Nanobody variants against a Hyphomicrobiales cupin domain

The surface this nanobody covers is made mostly of beta strands and their adjoining loops, with nonpolar side chains lying among polar and charged ones. It belongs to an (S)-ureidoglycine aminohydrolase cupin domain-containing protein from Hyphomicrobiales. All structures and outcomes here are computed: designs are ranked on their modelled interfaces, with no laboratory measurement.

Target sequence: MMPDLIDFDSATTEPTRSAPSQDRILAGDPRWRSWIHFAEGDMTGGEWESTPGRWTIAYDKWEFLRILSGRGVLRRDDGHAIALEPGTTAIIRPGFTGVWEVSETMRKHFLVRHREG

Starting nanobody: EVQLVESGGRLVRTGGSLRLSCAASGFISSIKTMGWFRQAPGKEREVVAAIFSDDDGTWHADFVKGRFTISRDNAKNTVYLQMNSLKPEDTAVYYCAAYDDDDVLISRYGVEYWGQGTQVTVSS

The predicted pose of the binder on its target:
């Protein structure tokens, strides 16, 4: 293990399983898995997976993401949307509200920076 | 609201073992994740381990892997931290934490409820 270098592609962590709360689900039965490769200070990073579905999001954190596989859409409440497909790279800022849609099981690498409250 | 009460912290020798307990009460149905944090003097509070309500999946920080194990007794609404092979560097106040956020994020900034802490001291 190299504590000063974390290789996300050499995933050795076991995933945790979760899902959005029922009041957030707009369609489908999305099930999440998360591989948390590090959690240090105000940052969390790893890999995430969702089966198909659609749910609301409201961010109070920063996220950098890169889609590894799958298909979907990230839609702001005002109607702006981006396609989520392999290679999509984006930052979601605090204050974003909208909908995450997954049409094919999706995987992403992510880095989240939490804001102090 | 949710109340968290830790117990089990005490003085132990290097190489020893302890089990910490955290009993949860109140509106616990809202809790998605519980975990343990620790804070050594002069240092920031850092995550040690977490356990997730949906599948009892666990996560452990690299500095405790192989030595500490988080677990849960759902009937008692209690989360445990089994601490083995203790080192002087493990000396800290240990805090139980609970999240009611659906997202799997392990950070002190996302914690909704904290316990009061229990002191663990590891002597050489």
């Amino acid at each position: 293990m190299m504590p000063d270098l974390i290789d996300f592609d050499s995933a050795t962590t076991e995933p945790t399983r979760s899902a959005p709360s029922q009041d957030r689900i707009l369609a489908g039965d999305p099930r999440w898995r998360s591989w948390i490769h590090f959690a240090e200070g105000d940052m969390t990073g790893g890999e995430w997976e969702s089966t198909p579905g659609r749910w609301t999001i409201a961010y109070d954190k920063w996220e950098f993401l890169r889609i590894l596989s799958g298909r979907g859409v990230l839609r702001r409440d005002d109607g702006h949307a981006i396609a989520l497909e392999p290679g999509t790279t984006a930052i979601i800022r605090p204050g974003f509200t909208g909908v995450w849609e997954v049409s094919e099981t999706m995987r992403k690498h992510f880095l989240v920076r939490h804001r102090e409250g | 609201e949710v109340q968290l009460v830790e117990s089990g912290g005490r003085l132990v020798r290097t190489g020893g073992s302890l089990r910490l307990s955290c009993a949860a009460s109140g509106f616990i149905s809202s809790i998605k994740t519980m975990g343990w944090f620790r804070q050594a003097p002069g240092k920031e509070r850092e995550v040690v381990a977490a356990i997730f309500s949906d599948d009892d999946g666990t996560w452990h920080a690299d500095f405790v892997k192989g030595r500490f194990t988080i677990s849960r007794d759902n009937a008692k609404n209690t989360v445990y931290l089994q601490m083995n092979s203790l080192k002087p560097e493990d000396t800290a106040v240990y805090y139980c934490a609970a999240y009611d956020d659906d997202d799997v994020l392990i950070s002190r900034y996302g914690v909704e409820y904290w316990g009061q802490g229990t002191q663990v001291t590891v002597s050489s």

Numbering runs sequentially along each chain and follows no antibody scheme. At the start, the binder's CDR2 lies along target residues Thr16 to Ala19 and reaches Ile36 and Ala39. Its CDR3 extends from the target's Ser21 and Arg24 across to Thr44, His114 and Glu116. Each design is made from, and compared with, the best one so far, called the baseline.

The first design changes phenylalanine 52 to threonine and aspartate 55 to threonine. Phe52 rests on target Thr16, while Asp55 holds target Arg17 through a salt bridge and a hydrogen bond to its backbone. Predicted affinity decreases, and the start remains the baseline. The edited binder cannot be placed reliably on the target, so blaming the lost ring or the lost charge is only a guess.

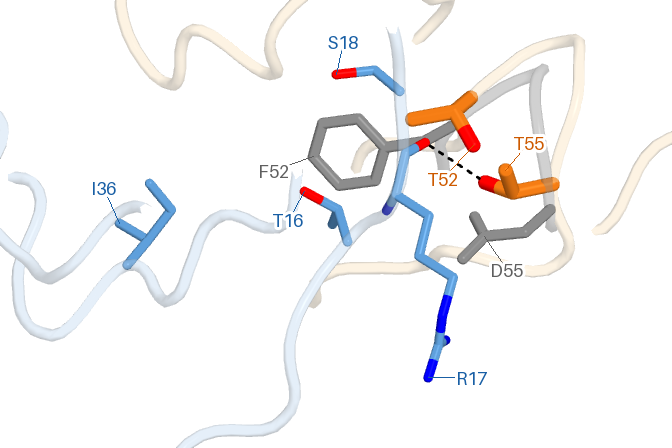
Phenylalanine 52 to threonine and aspartate 55 to threonine near target Thr16 and Arg17, with old side chains gray, new ones orange and target residues blue. These views use one predicted model apiece and draw its polar contacts as dashes; some don't hold up in repeat predictions, and the text doesn't count them.

Next, glycine 57 to serine is paired with glycine 110 to glutamate. Gly57 only grazes target Thr16, and Gly110 has no lasting contact. This is a better predicted binder and becomes the baseline. Ser57 hydrogen bonds to the backbone of target Arg17 as binder Asp55 gives up that role, and Glu110 lies against target His114. Both new side chains plausibly use surface that glycine leaves empty, though their shares cannot be separated.

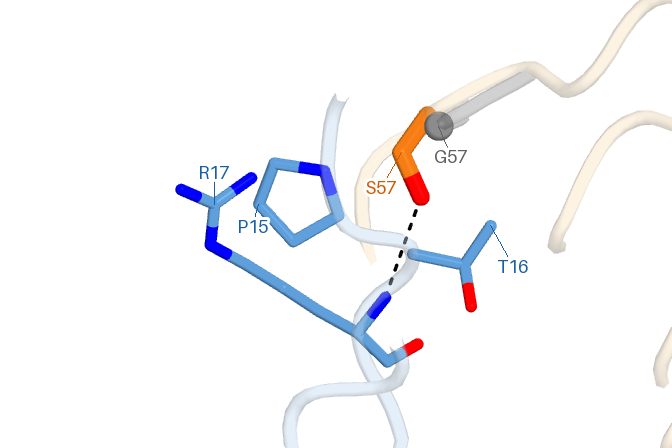
Glycine 57 to serine beside target Pro15, Thr16 and Arg17.

Aspartate 54 to phenylalanine is a single edit in CDR2, where Asp54 now only brushes target Arg17, Ser18 and Ala19. Predicted affinity increases, and the edit is carried forward. The ring packs against those same residues and reaches target Arg31. A broad, flat side chain probably suits this stretch because even polar residues offer backbone and aliphatic carbons to lie against.

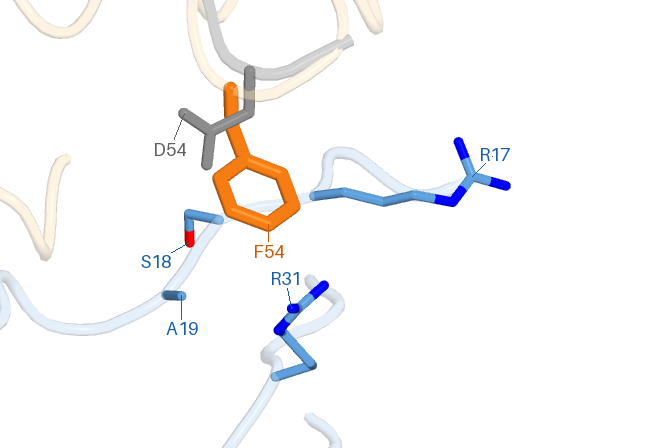
Aspartate 54 to phenylalanine with target Arg17, Ser18, Ala19 and Arg31.

Another design takes phenylalanine 52 to tyrosine and phenylalanine 54 to glutamine. Phe52 sits on target Thr16, and Phe54 covers target Arg17 to Ala19 and Arg31. The result is far inferior by the score. Tyr52 still meets Thr16, but Gln54 makes only glancing contact, and binder Lys32 and Asp102 lose hydrogen bonds to target Ser21. Lost packing at position 54 is a likely cause, although the added hydroxyl at 52 may also cost something.

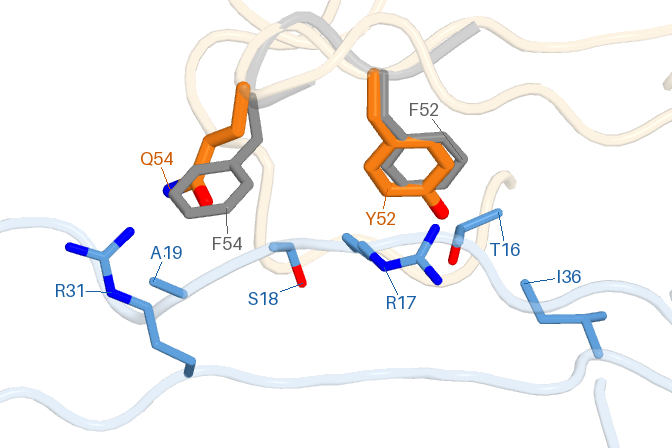
Phenylalanine 52 to tyrosine and phenylalanine 54 to glutamine along target Thr16 to Ala19 and Arg31.

In CDR3, leucine 105 to tyrosine comes with isoleucine 106 to leucine. Leu105 touches target Thr44, Phe110, Val112 and His114, and Ile106 touches target Ile36 and Ala39. The pair is predicted to stabilize the complex, and both edits enter the baseline. Tyr105 keeps the old contacts, extends to target Lys61 and has a backbone hydrogen bond to Thr44, while Leu106 stays on Ile36. Nearby, binder Arg108 meets target Gly41 and binder Glu110 hydrogen bonds to His114, though bonds to target Ser21 are lost. The ring may fill this largely nonpolar patch more completely, but neither edit is tested alone.

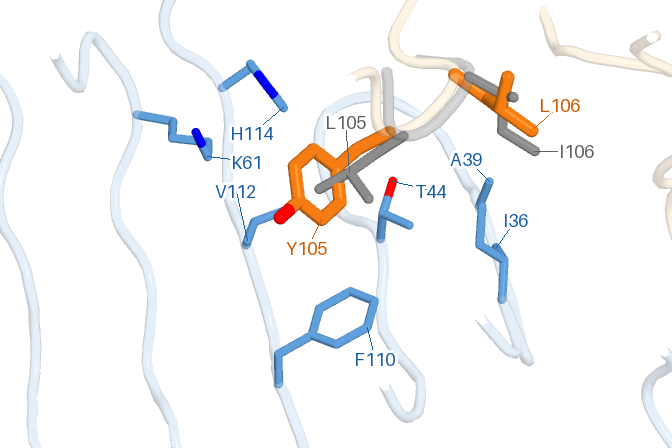
Leucine 105 to tyrosine and isoleucine 106 to leucine among target Ile36, Thr44, Lys61, Phe110, Val112 and His114.

Phenylalanine 54 to glutamine is then combined with tyrosine 109 to asparagine. Phe54 spans target Arg17 to Ala19 and Arg31, and Tyr109 lies across target Asp42, His114, Arg115 and Glu116. This design is a poorer predicted binder. Gln54 reaches only Arg17 and Ser18, and Asn109 hydrogen bonds to the His114 backbone but leaves Asp42. The new polar contact apparently does not repay the surface that the rings covered.

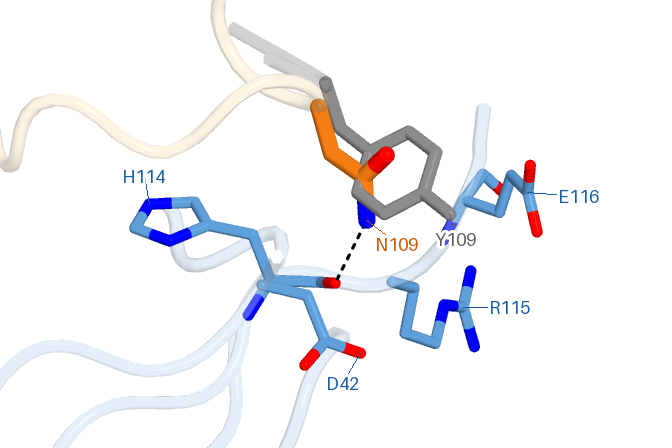
Tyrosine 109 to asparagine with target Asp42, His114, Arg115 and Glu116.

The next edits are phenylalanine 54 to leucine and aspartate 102 to glutamate. Phe54 has the same partners as before, while Asp102 now merely skims target Ser18. Predicted affinity decreases. Leu54 keeps target Arg17 and Ser18 but misses Ala19 and Arg31, and Glu102 is as loosely engaged as the aspartate. Since the visible change is at 54, hydrophobicity alone may not replace the ring's shape there.

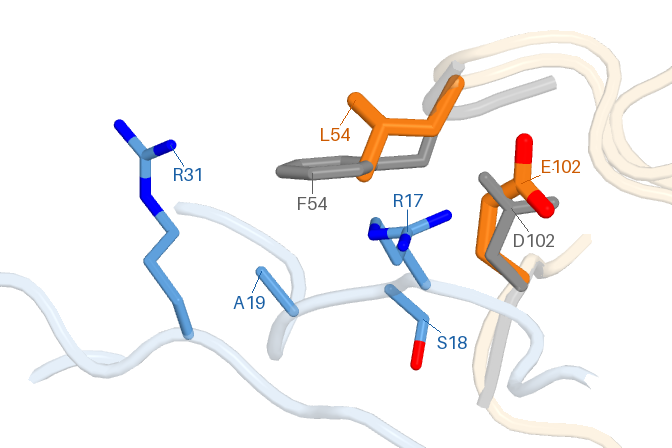
Phenylalanine 54 to leucine and aspartate 102 to glutamate near target Arg17, Ser18, Ala19 and Arg31.

Aspartate 103 to serine is made on its own. Asp103 forms a salt bridge with target Arg24 and leans on target Trp32. The edit is predicted to destabilize the complex. Ser103 finds no stable partner, probably because it is short and uncharged. Binder Asp102 takes over the pairing with Arg24, but contacts elsewhere lapse, including the hydrogen bond from binder Glu110 to target His114.

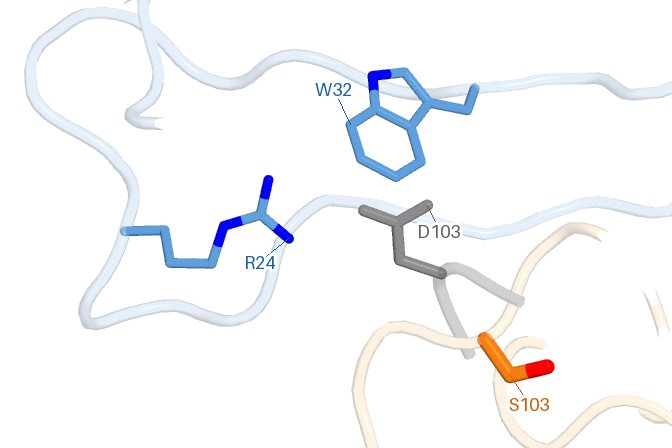
Aspartate 103 to serine beside target Arg24 and Trp32.

Tryptophan 59 to isoleucine accompanies tyrosine 109 to lysine. Trp59 covers target Ile36 and Ala39 and hydrogen bonds to the Ile36 backbone, while Tyr109 covers target Asp42 and His114 to Glu116. Predicted affinity decreases sharply. No dependable bound arrangement emerges, so the new contacts are unknown. Isoleucine lacks the indole's hydrogen bond donor, and removing rings from both loops may leave too little packing.

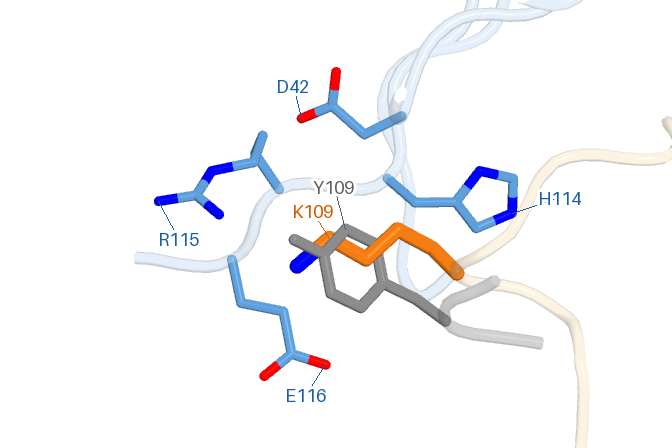
Tyrosine 109 to lysine with target Asp42, His114, Arg115 and Glu116.

Two neighbours change together in phenylalanine 54 to tyrosine and aspartate 55 to tyrosine. Phe54 lies on target Arg17 to Ala19 and Arg31, and Asp55 pairs with the charge of Arg17. The design is a much poorer predicted binder. Tyr54 preserves the phenylalanine's contacts, whereas Tyr55 has no consistent hold on the target. That points toward the lost salt bridge, without clearing the new hydroxyl at 54.

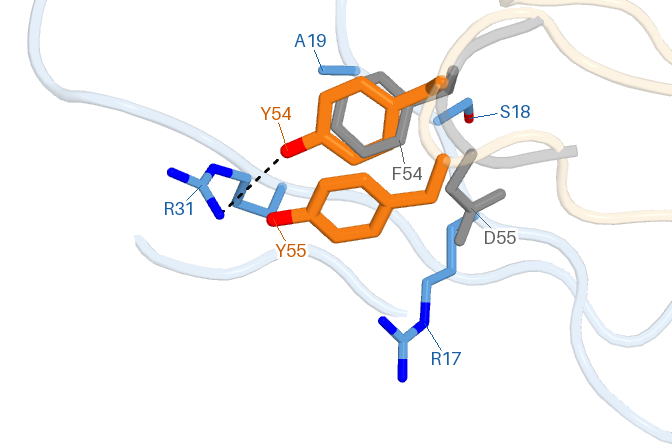
Phenylalanine 54 to tyrosine and aspartate 55 to tyrosine by target Arg17, Ser18, Ala19 and Arg31.

A further design has aspartate 103 to methionine and tyrosine 105 to phenylalanine. Asp103 engages target Arg24 and Trp32, and Tyr105 sits among target Thr44, Lys61, Phe110, Val112 and His114. It is inferior by the score. Met103 packs against target Trp32 and Trp48 but cannot form the salt bridge, while Phe105 reproduces the tyrosine's contacts. The missing charge seems the likelier cause, though the missing hydroxyl could contribute.

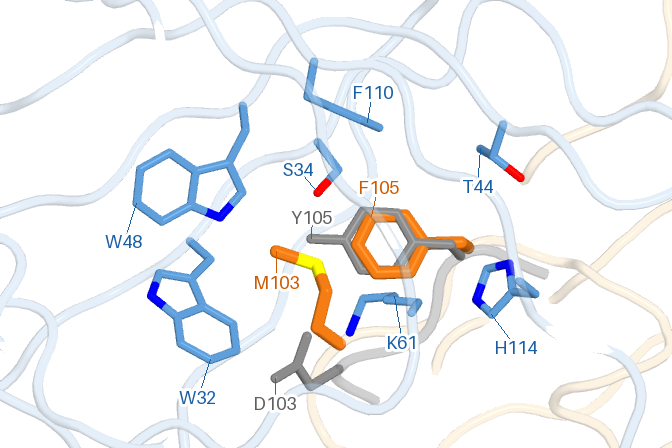
Aspartate 103 to methionine and tyrosine 105 to phenylalanine with target Trp32, Thr44, Trp48, Lys61 and Phe110.

Leucine 106 to threonine is tried with tyrosine 109 to glutamate. Leu106 rests on target Ile36, and Tyr109 on target Asp42 and His114 to Glu116. These edits are predicted to destabilize the complex greatly. Thr106 makes only faint contact, and Glu109 keeps the tyrosine's partners but brings its negative charge close to Glu116. Binder Asp103 also loses its salt bridge to target Arg24. Charge repulsion and thinner nonpolar packing could both be responsible.

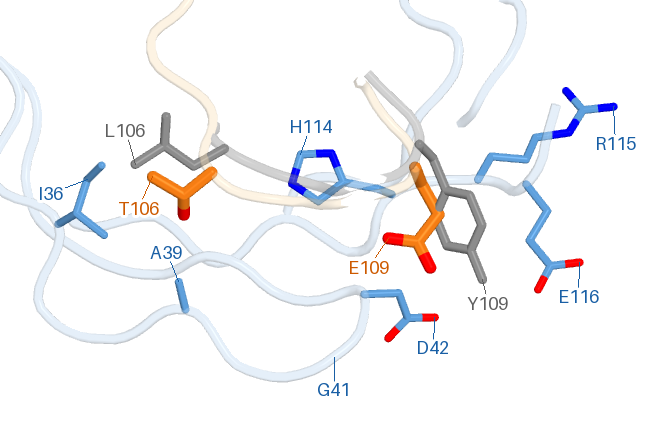
Leucine 106 to threonine and tyrosine 109 to glutamate near target Ile36, Ala39, Asp42, His114 and Glu116.

Then come aspartate 55 to tyrosine and tyrosine 105 to glutamine. Asp55 is salt bridged to target Arg17, and Tyr105 occupies the patch around target Phe110 and Val112. Predicted affinity decreases. Tyr55 just brushes target Arg31. Gln105 keeps target Thr44 and Phe110 and hydrogen bonds to Lys61, but lets go of Val112 and His114. That bond seems insufficient to offset the lost ion pair and packing.

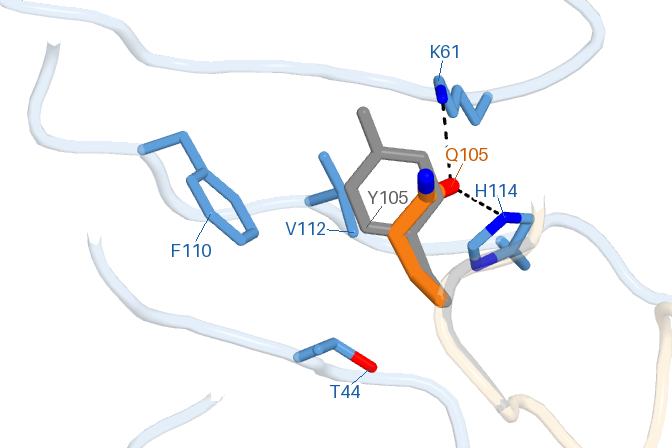
Tyrosine 105 to glutamine among target Thr44, Lys61, Phe110, Val112 and His114.

Serine 57 to asparagine is joined by leucine 106 to methionine. Ser57 touches target Thr16 and bonds to the Arg17 backbone, and Leu106 touches target Ile36. By the score, this design is far inferior. Asn57 retains the hydrogen bond but packs against Arg17 instead of Thr16, and Met106 has only marginal contact. Binder Asp55 stops packing against Arg17, and binder Trp59 loses its bond to the Ile36 backbone, suggesting that the longer side chains disturb their neighbours.

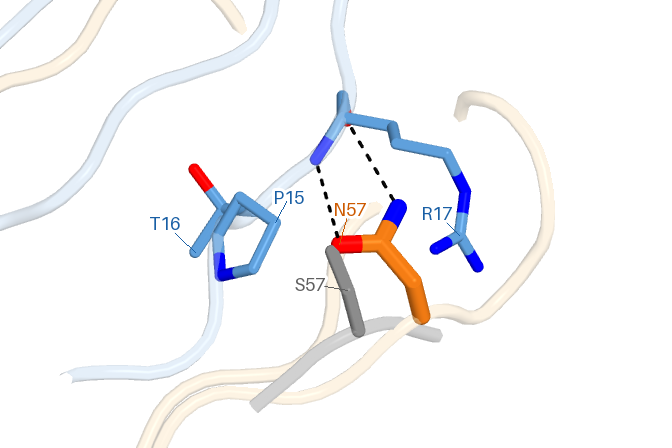
Serine 57 to asparagine beside target Pro15, Thr16 and Arg17.

Another pairing is phenylalanine 54 to histidine with arginine 108 to lysine. Phe54 contacts target Arg17 to Ala19 and Arg31, and Arg108 contacts target Gly41. The result is a poorer predicted binder. His54 holds only Arg17 and Ser18, and Lys108 has no persistent contact. Each replacement is somewhat smaller than the original, so reduced coverage at either site could explain the outcome.

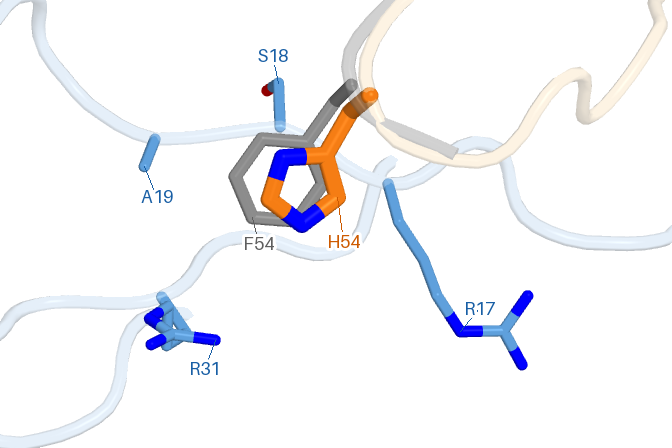
Phenylalanine 54 to histidine with target Arg17, Ser18, Ala19 and Arg31.

Serine 57 to aspartate goes with tyrosine 109 to tryptophan. Ser57 meets target Thr16 and the Arg17 backbone, and Tyr109 meets target Asp42 and His114 to Glu116. Predicted affinity is essentially unchanged, and the baseline stands. Both new residues keep those contacts, and Asp57 adds a salt bridge with Arg17. Binder Phe54, however, slips off target Ala19 and Arg31, so gains and losses may cancel.

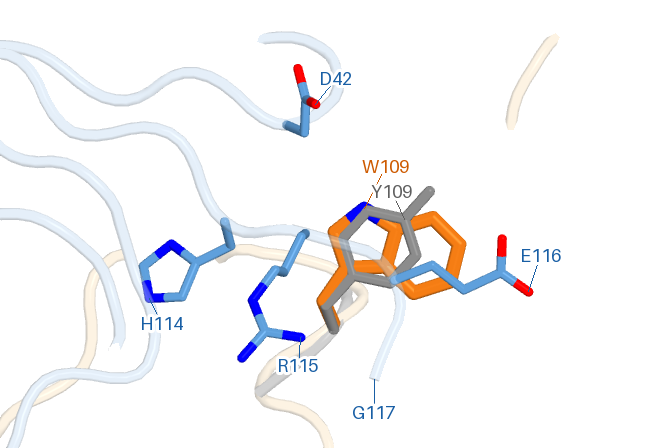
Tyrosine 109 to tryptophan with target Asp42 and His114 to Gly117.

Leucine 106 to serine is coupled with glutamate 110 to serine. Leu106 lies on target Ile36, and Glu110 both packs against and hydrogen bonds to target His114. Predicted affinity decreases by a large margin. The binder's position is too uncertain for contacts to explain this, although serine is plausibly too short for either role.

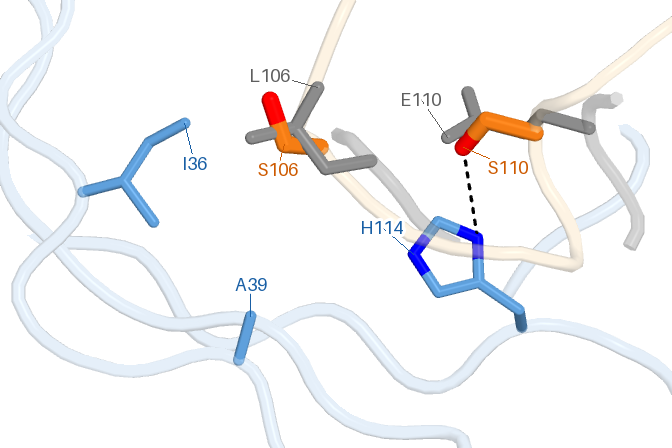
Leucine 106 to serine and glutamate 110 to serine near target Ile36, Ala39 and His114.

The best design overall is the fifth, a far better predicted binder than the start, with a confidently modelled interface. It carries aspartate 54 to phenylalanine, glycine 57 to serine, leucine 105 to tyrosine, isoleucine 106 to leucine and glycine 110 to glutamate.

Final nanobody: EVQLVESGGRLVRTGGSLRLSCAASGFISSIKTMGWFRQAPGKEREVVAAIFSFDDSTWHADFVKGRFTISRDNAKNTVYLQMNSLKPEDTAVYYCAAYDDDDVYLSRYEVEYWGQGTQVTVSS

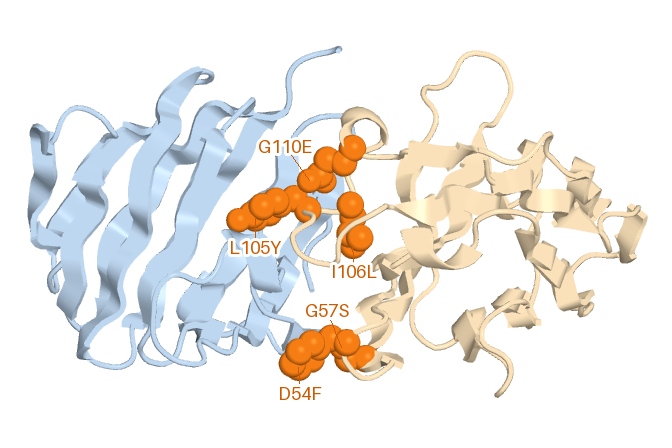
The whole final complex, with the target pale blue, the binder pale orange and side chains that differ from the start as orange spheres.

Along the target's Thr16 to Ala19 stretch, the predictions favor a binder with phenylalanine at 54, aspartate at 55 to pair with target Arg17, and a small hydrogen bonding residue such as serine at 57. Binder Phe52 and Trp59 supply aromatic packing on target Thr16 and Ile36, respectively. In CDR3, they favor aspartate at 103 facing target Arg24, tyrosine at 105 on the patch around target Phe110 and Val112, and leucine at 106 against target Ile36. Around target His114, they favor a large aromatic at binder position 109, where tryptophan appears tolerated in place of tyrosine, and glutamate at 110.

The predictions argue against trading these rings for smaller or polar side chains, removing the acids that face the target's arginines, putting a small polar residue at 106, or placing a negative charge at 109 beside target Glu116. The support is most direct for binder Phe54 and Asp103, each tested by a single edit, while the other preferences are inferred from paired edits and modelled contacts.